Interviewer: What surface does the binder cover?

Designer: A patch of helices and loops, with both hydrophobic and charged side chains, on general secretion pathway protein GspF from Acidiferrobacter. All structures and binding effects here are computed, not observed.

Interviewer: The target sequence, possibly a single domain, is: MHTPVNQEEFLDLLDQAIFETRDMLSMIESEGEDFELGENAGVFEVLERMLVALHTEICAGHHAFGGSALAYTDLLARFRSRIPFADVLEMLNTVQKDGFA

The starting minibinder, of 94 residues, is: SEEERREREAFIRLALKYFARQEERARDAIERARDPEDRRRKEEEALETVREGPPRLFEFVEANEDVVSDEVGEAYIAVASAFRDLYLAIRRRQ

Predicted complex (target, then binder):
Amino acid sequence: MHTPVNQEEFLDLLDQAIFETRDMLSMIESEGEDFELGENAGVFEVLERMLVALHTEICAGHHAFGGSALAYTDLLARFRSRIPFADVLEMLNTVQKDGFA
Amino acid sequence: SEEERREREAFIRLALKYFARQEERARDAIERARDPEDRRRKEEEALETVREGPPRLFEFVEANEDVVSDEVGEAYIAVASAFRDLYLAIRRRQ
């Protein structure tokens, strides 16, 4: 996984995160899981909404890079051990906080 | 509690499916490569998947070993073996 150095690369990595989140939701649905994951199953629904909202804001030119962490930061801290692609989310958050090199 | 145990096992089953799909996608991408340069690029991506996936999967299983059934344990071994087989297949072609 390469550290994004500009908006286009950031969006590429964000697209990956959205895809993986949707893949998890699809697996939950296709397995016929009766949501026995409890409140934890909802974590991917919330994450998907936050990632899509971020994508929309960036594409609209309404997002500032650098300074503040992304909206999903607290969710990631709570559920890191439940998210197989958490390293992607951590990379996006690090780049967001640090800004582009 | 019984609910917490069931939830933990469900996350392991979900993680197993996730990693199995990652291996399957990497293998399928190599098989569908259009030319030798595309194949090499797909193999490089697959080697990254092989490097990153099994340690994360092992971490999930180890952290929850007390709630893993024999069936889930066997599924873990199958997924780990698939990653190993993918690695060996790439190395044999190179």
């Amino acid at each position: 996984m390469h550290t994004p150095v500009n908006q286009e690369e950031f969006l590429d990595l964000l697209d990956q995160a959205i895809f993986e989140t949707r893949d998890m939701l699809s697996m939950i649905e296709s397995e016929g899981e009766d949501f026995e994951l409890g409140e934890n199953a909802g974590v991917f629904e919330v994450l998907e909404r936050m990632l899509v909202a971020l994508h929309t804001e960036i594409c609209a030119g309404h997002h500032a890079f650098g300074g503040s962490a992304l909206a999903y930061t607290d969710l990631l801290a709570r559920f890191r051990s439940r998210i197989p692609f958490a390293d992607v989310l951590e990379m996006l958050n690090t780049v967001q906080k640090d800004g582009f090199a | 509690s019984e609910e917490e145990r069931r939830e933990r096992e469900a996350f392991i089953r979900l993680a197993l499916k996730y990693f199995a799909r990652q291996e399957e996608r990497a293998r399928d991408a190599i098989e569908r490569a259009r030319d030798p340069e595309d194949r090499r690029r797909k193999e490089e991506e697959a080697l990254e998947t092989v490097r990153e996936g099994p340690p994360r999967l092992f971490e999930f299983v180890e952290a929850n070993e007390d709630v893993v059934s024999d069936e889930v344990g066997e599924a873990y071994i199958a997924v780990a073996s698939a990653f190993r087989d993918l690695y060996l297949a790439i190395r044999r072609r190179q």

Each step mutates the baseline, the best binder so far. What does L14V+R56L do?

Designer: Leu14, on the binder's first helix, rests against target Met24 and Ile28, while Arg56, on its second, forms a salt bridge with target Asp87. The pair is predicted to diminish binding sharply. No reliable placement emerges, so lost hydrophobic reach, lost charge or both could be responsible.

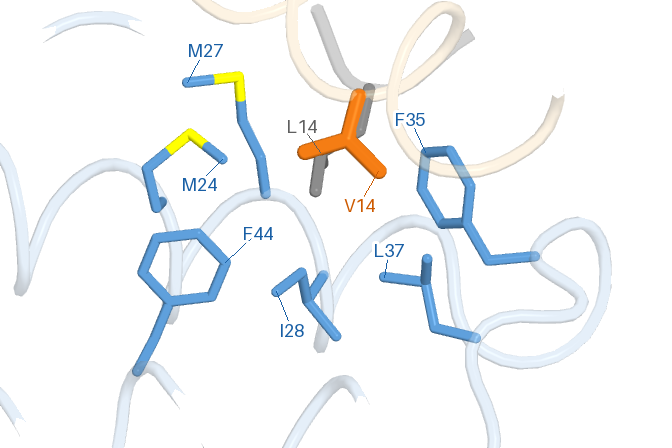
L14V near target Met24 and Ile28, with the old side chain gray, the new one orange and target residues blue. Dashes in these pictures mark polar contacts in a single prediction; a bond that most other predictions lack is treated as absent in the text.

Interviewer: And Y18I?

Designer: Binder Tyr18 lies among target Glu20, Met24, Met27, Pro84 and Phe85. Isoleucine is predicted to be harmful. The binder's position becomes uncertain, perhaps because a short, branched side chain cannot fill the space of a ring.

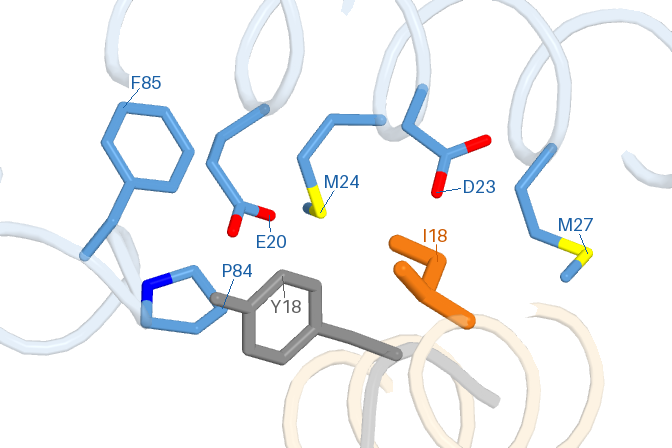
Y18I among target Glu20, Met24, Met27, Pro84 and Phe85.

Interviewer: What about Y18F?

Designer: This removes only the hydroxyl from the tyrosine in that same pocket. It is predicted to boost binding greatly and becomes the baseline. Phe18 keeps those neighbours except Met27, and binder Arg13, Leu14 and Ala15 gain contacts with target Phe35, Leu37 and Pro84, respectively. The largely nonpolar pocket probably suits a ring with no polar group to bury.

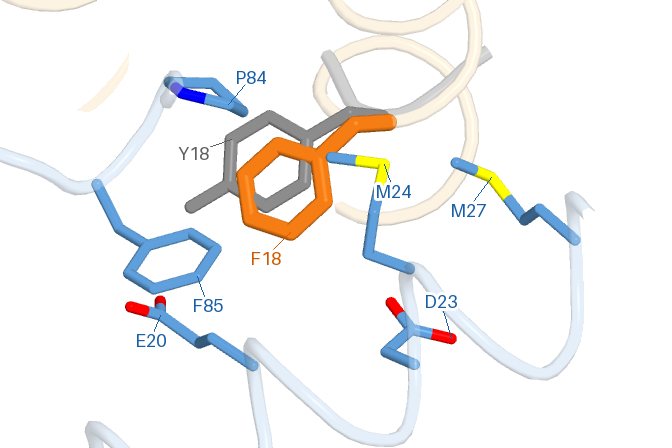
Y18F with target Glu20, Met24, Pro84 and Phe85.

Interviewer: How does F11Q fare?

Designer: Binder Phe11 nestles against target Leu37, Asn40, Val43, Phe44 and Arg82. The mutation is predicted to be very harmful. Of those partners, glutamine keeps only Arg82, suggesting that a polar amide cannot replace the ring's broad hydrophobic face.

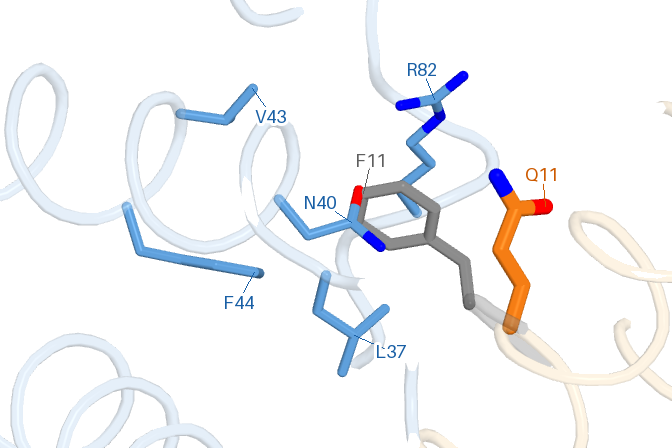
F11Q beside target Leu37, Asn40, Val43, Phe44 and Arg82.

Interviewer: What happens with R25L+N64S?

Designer: Binder Arg25 pairs with the charge of target Asp23, and binder Asn64 hydrogen-bonds to the backbone of target Ser81. Together the mutations are predicted to diminish binding greatly. Neither new residue holds a steady contact, and the binder sits differently. Those polar links may help orient it, though their effects cannot be separated.

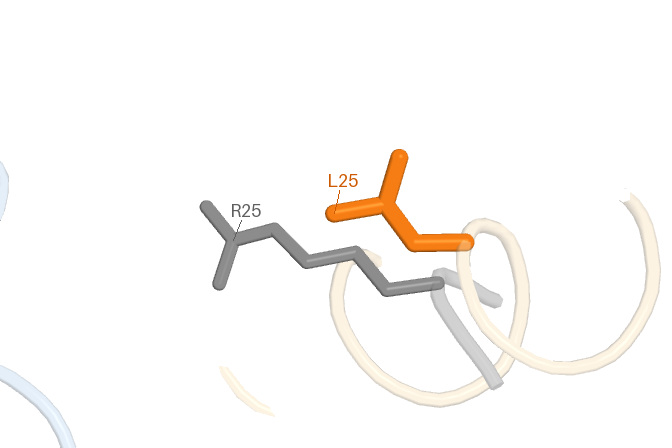
R25L, with the old binder laid onto the new pose.

Interviewer: And E59Q+F60G?

Designer: On the second helix, Glu59 grazes target Arg80, while Phe60 covers the target stretch from Ser81 to Pro84. This combination is predicted to be harmful. Both positions disengage, and binder Asn64 loses its hydrogen bond. Removing the ring is a plausible cause, but neither mutation is tested alone.

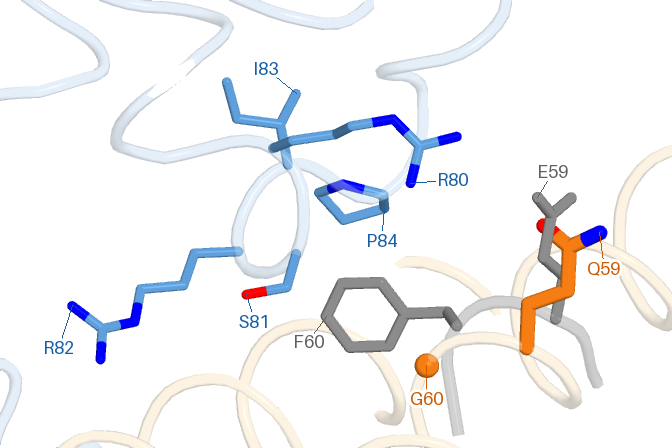
E59Q+F60G along target Arg80 to Pro84.

Interviewer: What does R56K change?

Designer: In the baseline, binder Arg56 bridges to target Glu20 and Asp87. Lysine is predicted to be harmless, with no clear gain, so arginine stays. Lys56 retains the Asp87 salt bridge, which suggests that positive charge matters more here than exact shape.

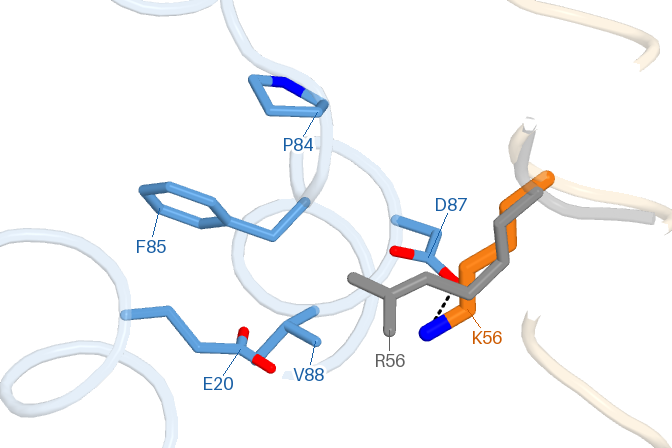
R56K near target Glu20 and Asp87.

Interviewer: How about A10G?

Designer: Ala10, on the first helix, touches target Leu37. Glycine is predicted to be helpful and is carried forward. It only brushes target Phe35 and Leu37, while binder Arg13 gains a hydrogen bond to the backbone of target Asp34. Glycine usually costs helix stability, but here it may let this target segment settle closer.

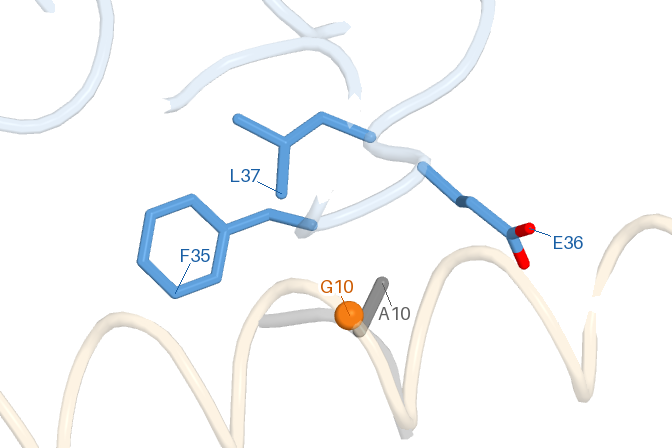
A10G facing target Phe35, Glu36 and Leu37.

Interviewer: And G10F at that position?

Designer: A large ring replaces the glycine skimming target Phe35 and Leu37. It is predicted to diminish binding markedly. Phe10 contacts both, plus target Glu31, but binder Phe11 loses target Val43 and the new Arg13 hydrogen bond disappears. The bulk seems to gain local contact at its neighbours' expense.

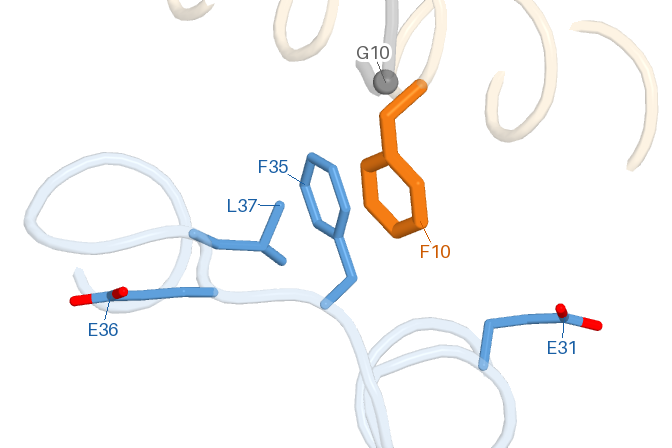
G10F with target Glu31, Phe35 and Leu37.

Interviewer: What comes of R21F?

Designer: Binder Arg21 makes a salt bridge with target Asp23 and leans on Met27. The swap is predicted to be strongly harmful. The ring touches target Asp23, Ser26 and Met27, but the binder shifts, and its Glu7 lets go of target Leu37 and Asn40. Packing apparently cannot substitute for the charge pair.

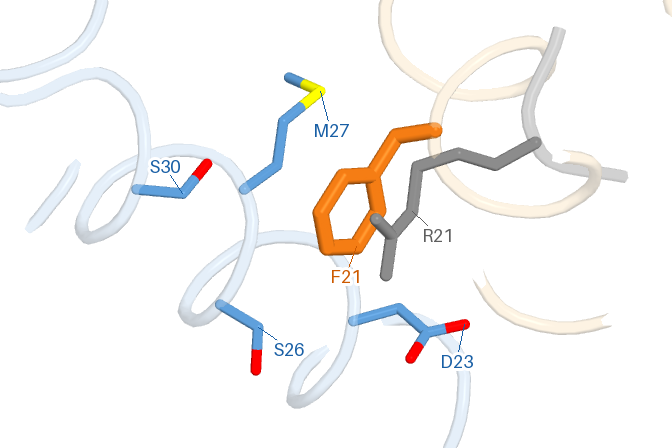
R21F beside target Asp23, Ser26 and Met27.

Interviewer: And R6K?

Designer: Binder Arg6 lies against target Glu36. Binding is predicted to stay about the same, and the baseline keeps arginine. Lysine makes only glancing contact with Glu36, so close packing there probably contributes little.

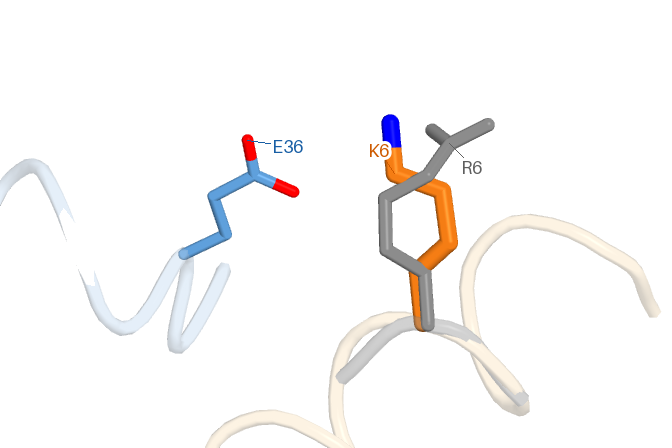
R6K next to target Glu36.

Interviewer: What does E7H do?

Designer: Binder Glu7 touches target Leu37, hydrogen-bonds to Asn40 and forms a salt bridge with Arg82. Histidine is predicted to diminish binding severely. It contacts only target Glu36, and binder Arg13 loses its bonds to the target backbone. The carboxylate likely ties two target regions together in a way that a mostly neutral ring cannot.

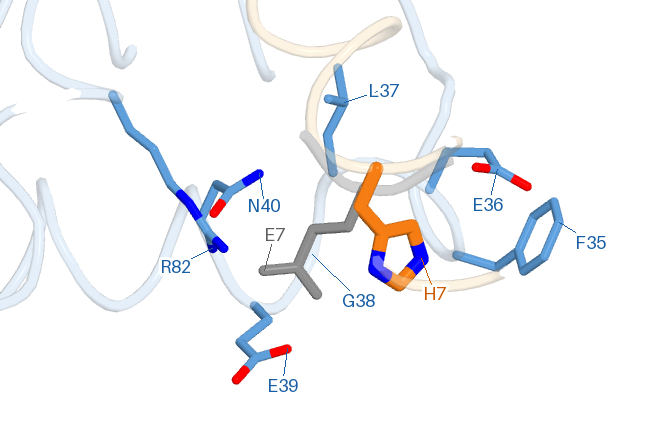
E7H near target Glu36, Leu37, Asn40 and Arg82.

Interviewer: How does G10K+R25D turn out?

Designer: Binder Gly10 sits lightly by target Phe35 and Leu37, while binder Arg25 meets target Phe19 and Asp23. The pair is predicted to be very harmful. Lys10 gains a salt bridge to target Glu36, but Asp25 has no stable partner, and binder Glu7 and Phe11 lose some packing. Crowding at position 10 and repulsion from target Asp23 could both contribute.

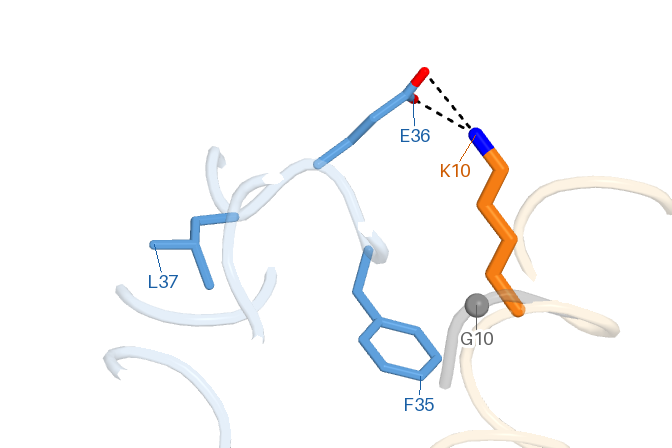
G10K by target Phe35, Glu36 and Leu37.

Interviewer: And G10V alone?

Designer: This puts a branched side chain where glycine just reaches target Phe35 and Leu37. It is predicted to diminish binding greatly. Val10 meets Phe35, but binder Glu7 loses target Leu37 and binder Phe11 loses target Val43. Together with the other variants, this suggests there is little room here.

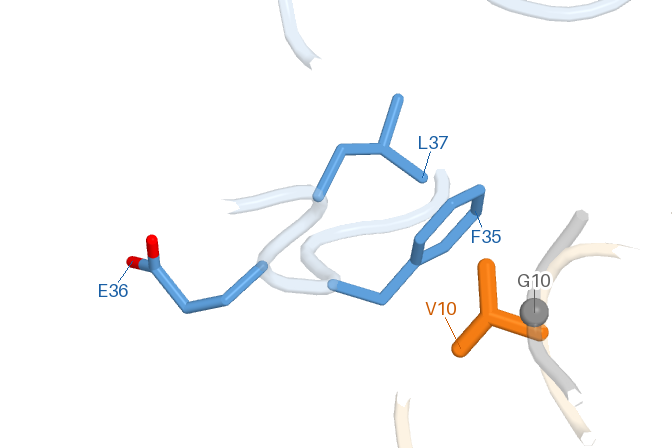
G10V opposite target Phe35, Glu36 and Leu37.

Interviewer: What about R13F+V68M?

Designer: Binder Arg13 lies on target Phe35 and hydrogen-bonds to the backbone of Asp34 and Phe35. Val68, in a binder loop, has no lasting target contact. The pair is predicted to boost binding, and both join the baseline. Phe13 stays against Phe35 without those hydrogen bonds, binder Glu7 gains target Gly38, and Met68 remains unengaged. Ring-against-ring packing may explain the gain, though a contribution from Met68 cannot be excluded.

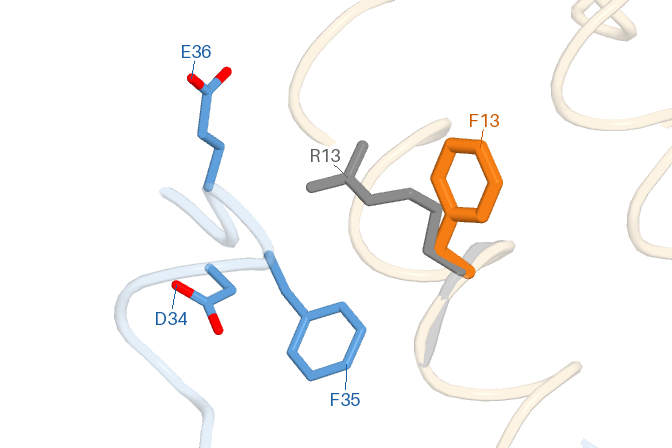
R13F with target Asp34, Phe35 and Glu36.

Interviewer: And F13L?

Designer: Leucine replaces the binder ring resting on target Phe35. That is predicted to be highly harmful. Leu13 still touches Phe35, but binder Glu7 loses its links to target Asn40 and Arg82. Phenylalanine and arginine both offer flat groups, which may position this target segment better than leucine does.

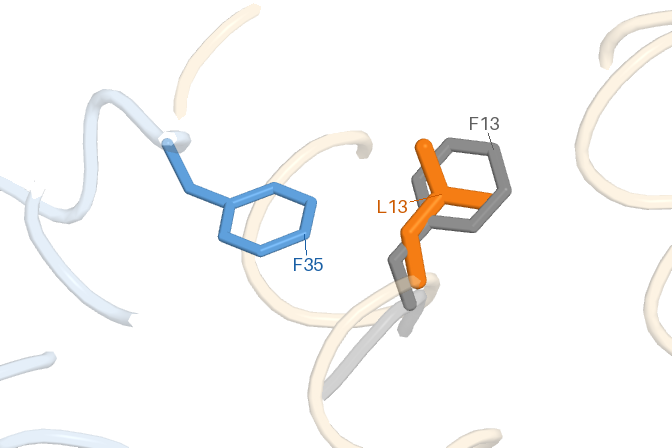
F13L beside target Phe35.

Interviewer: Which design is best overall?

Designer: The one carrying A10G+R13F+Y18F+V68M, a combination predicted to boost binding greatly over the start, with a confidently modelled interface.

Its sequence is: SEEERREREGFIFLALKFFARQEERARDAIERARDPEDRRRKEEEALETVREGPPRLFEFVEANEDVMSDEVGEAYIAVASAFRDLYLAIRRRQ

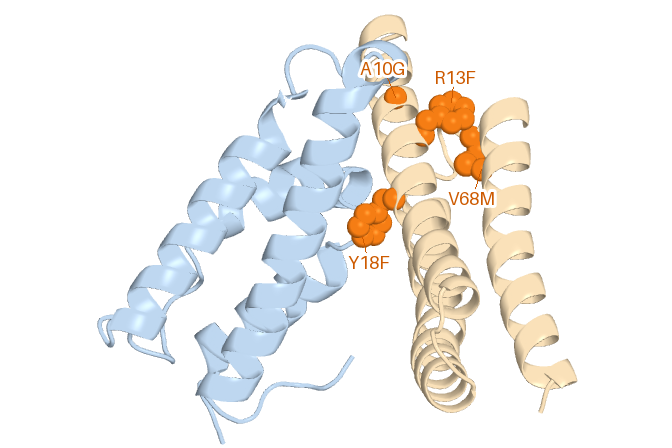
The final complex, with the target pale blue, the binder pale orange and side chains that differ from the start as orange spheres.

Interviewer: So what does this target want from a binder?

Designer: The predictions favor aromatic rings along the first helix: Phe11 against target Leu37, Val43 and Phe44, Phe13 against target Phe35, and Phe18 among target Met24, Pro84 and Phe85. Binder Leu14 and Phe60 extend that hydrophobic face, though the evidence for each comes from paired mutations.

Around it, they favor complementary charges: binder Glu7 for target Arg82, binder Arg21 and probably Arg25 for target Asp23, and arginine or lysine at position 56 for target Asp87. Binder position 10 does best as glycine.

They disfavor bulk at position 10, nonaromatic replacements for those phenylalanines, and trading salt bridges for hydrophobic contact. An added contact appears to be worth little if it dislodges those around it.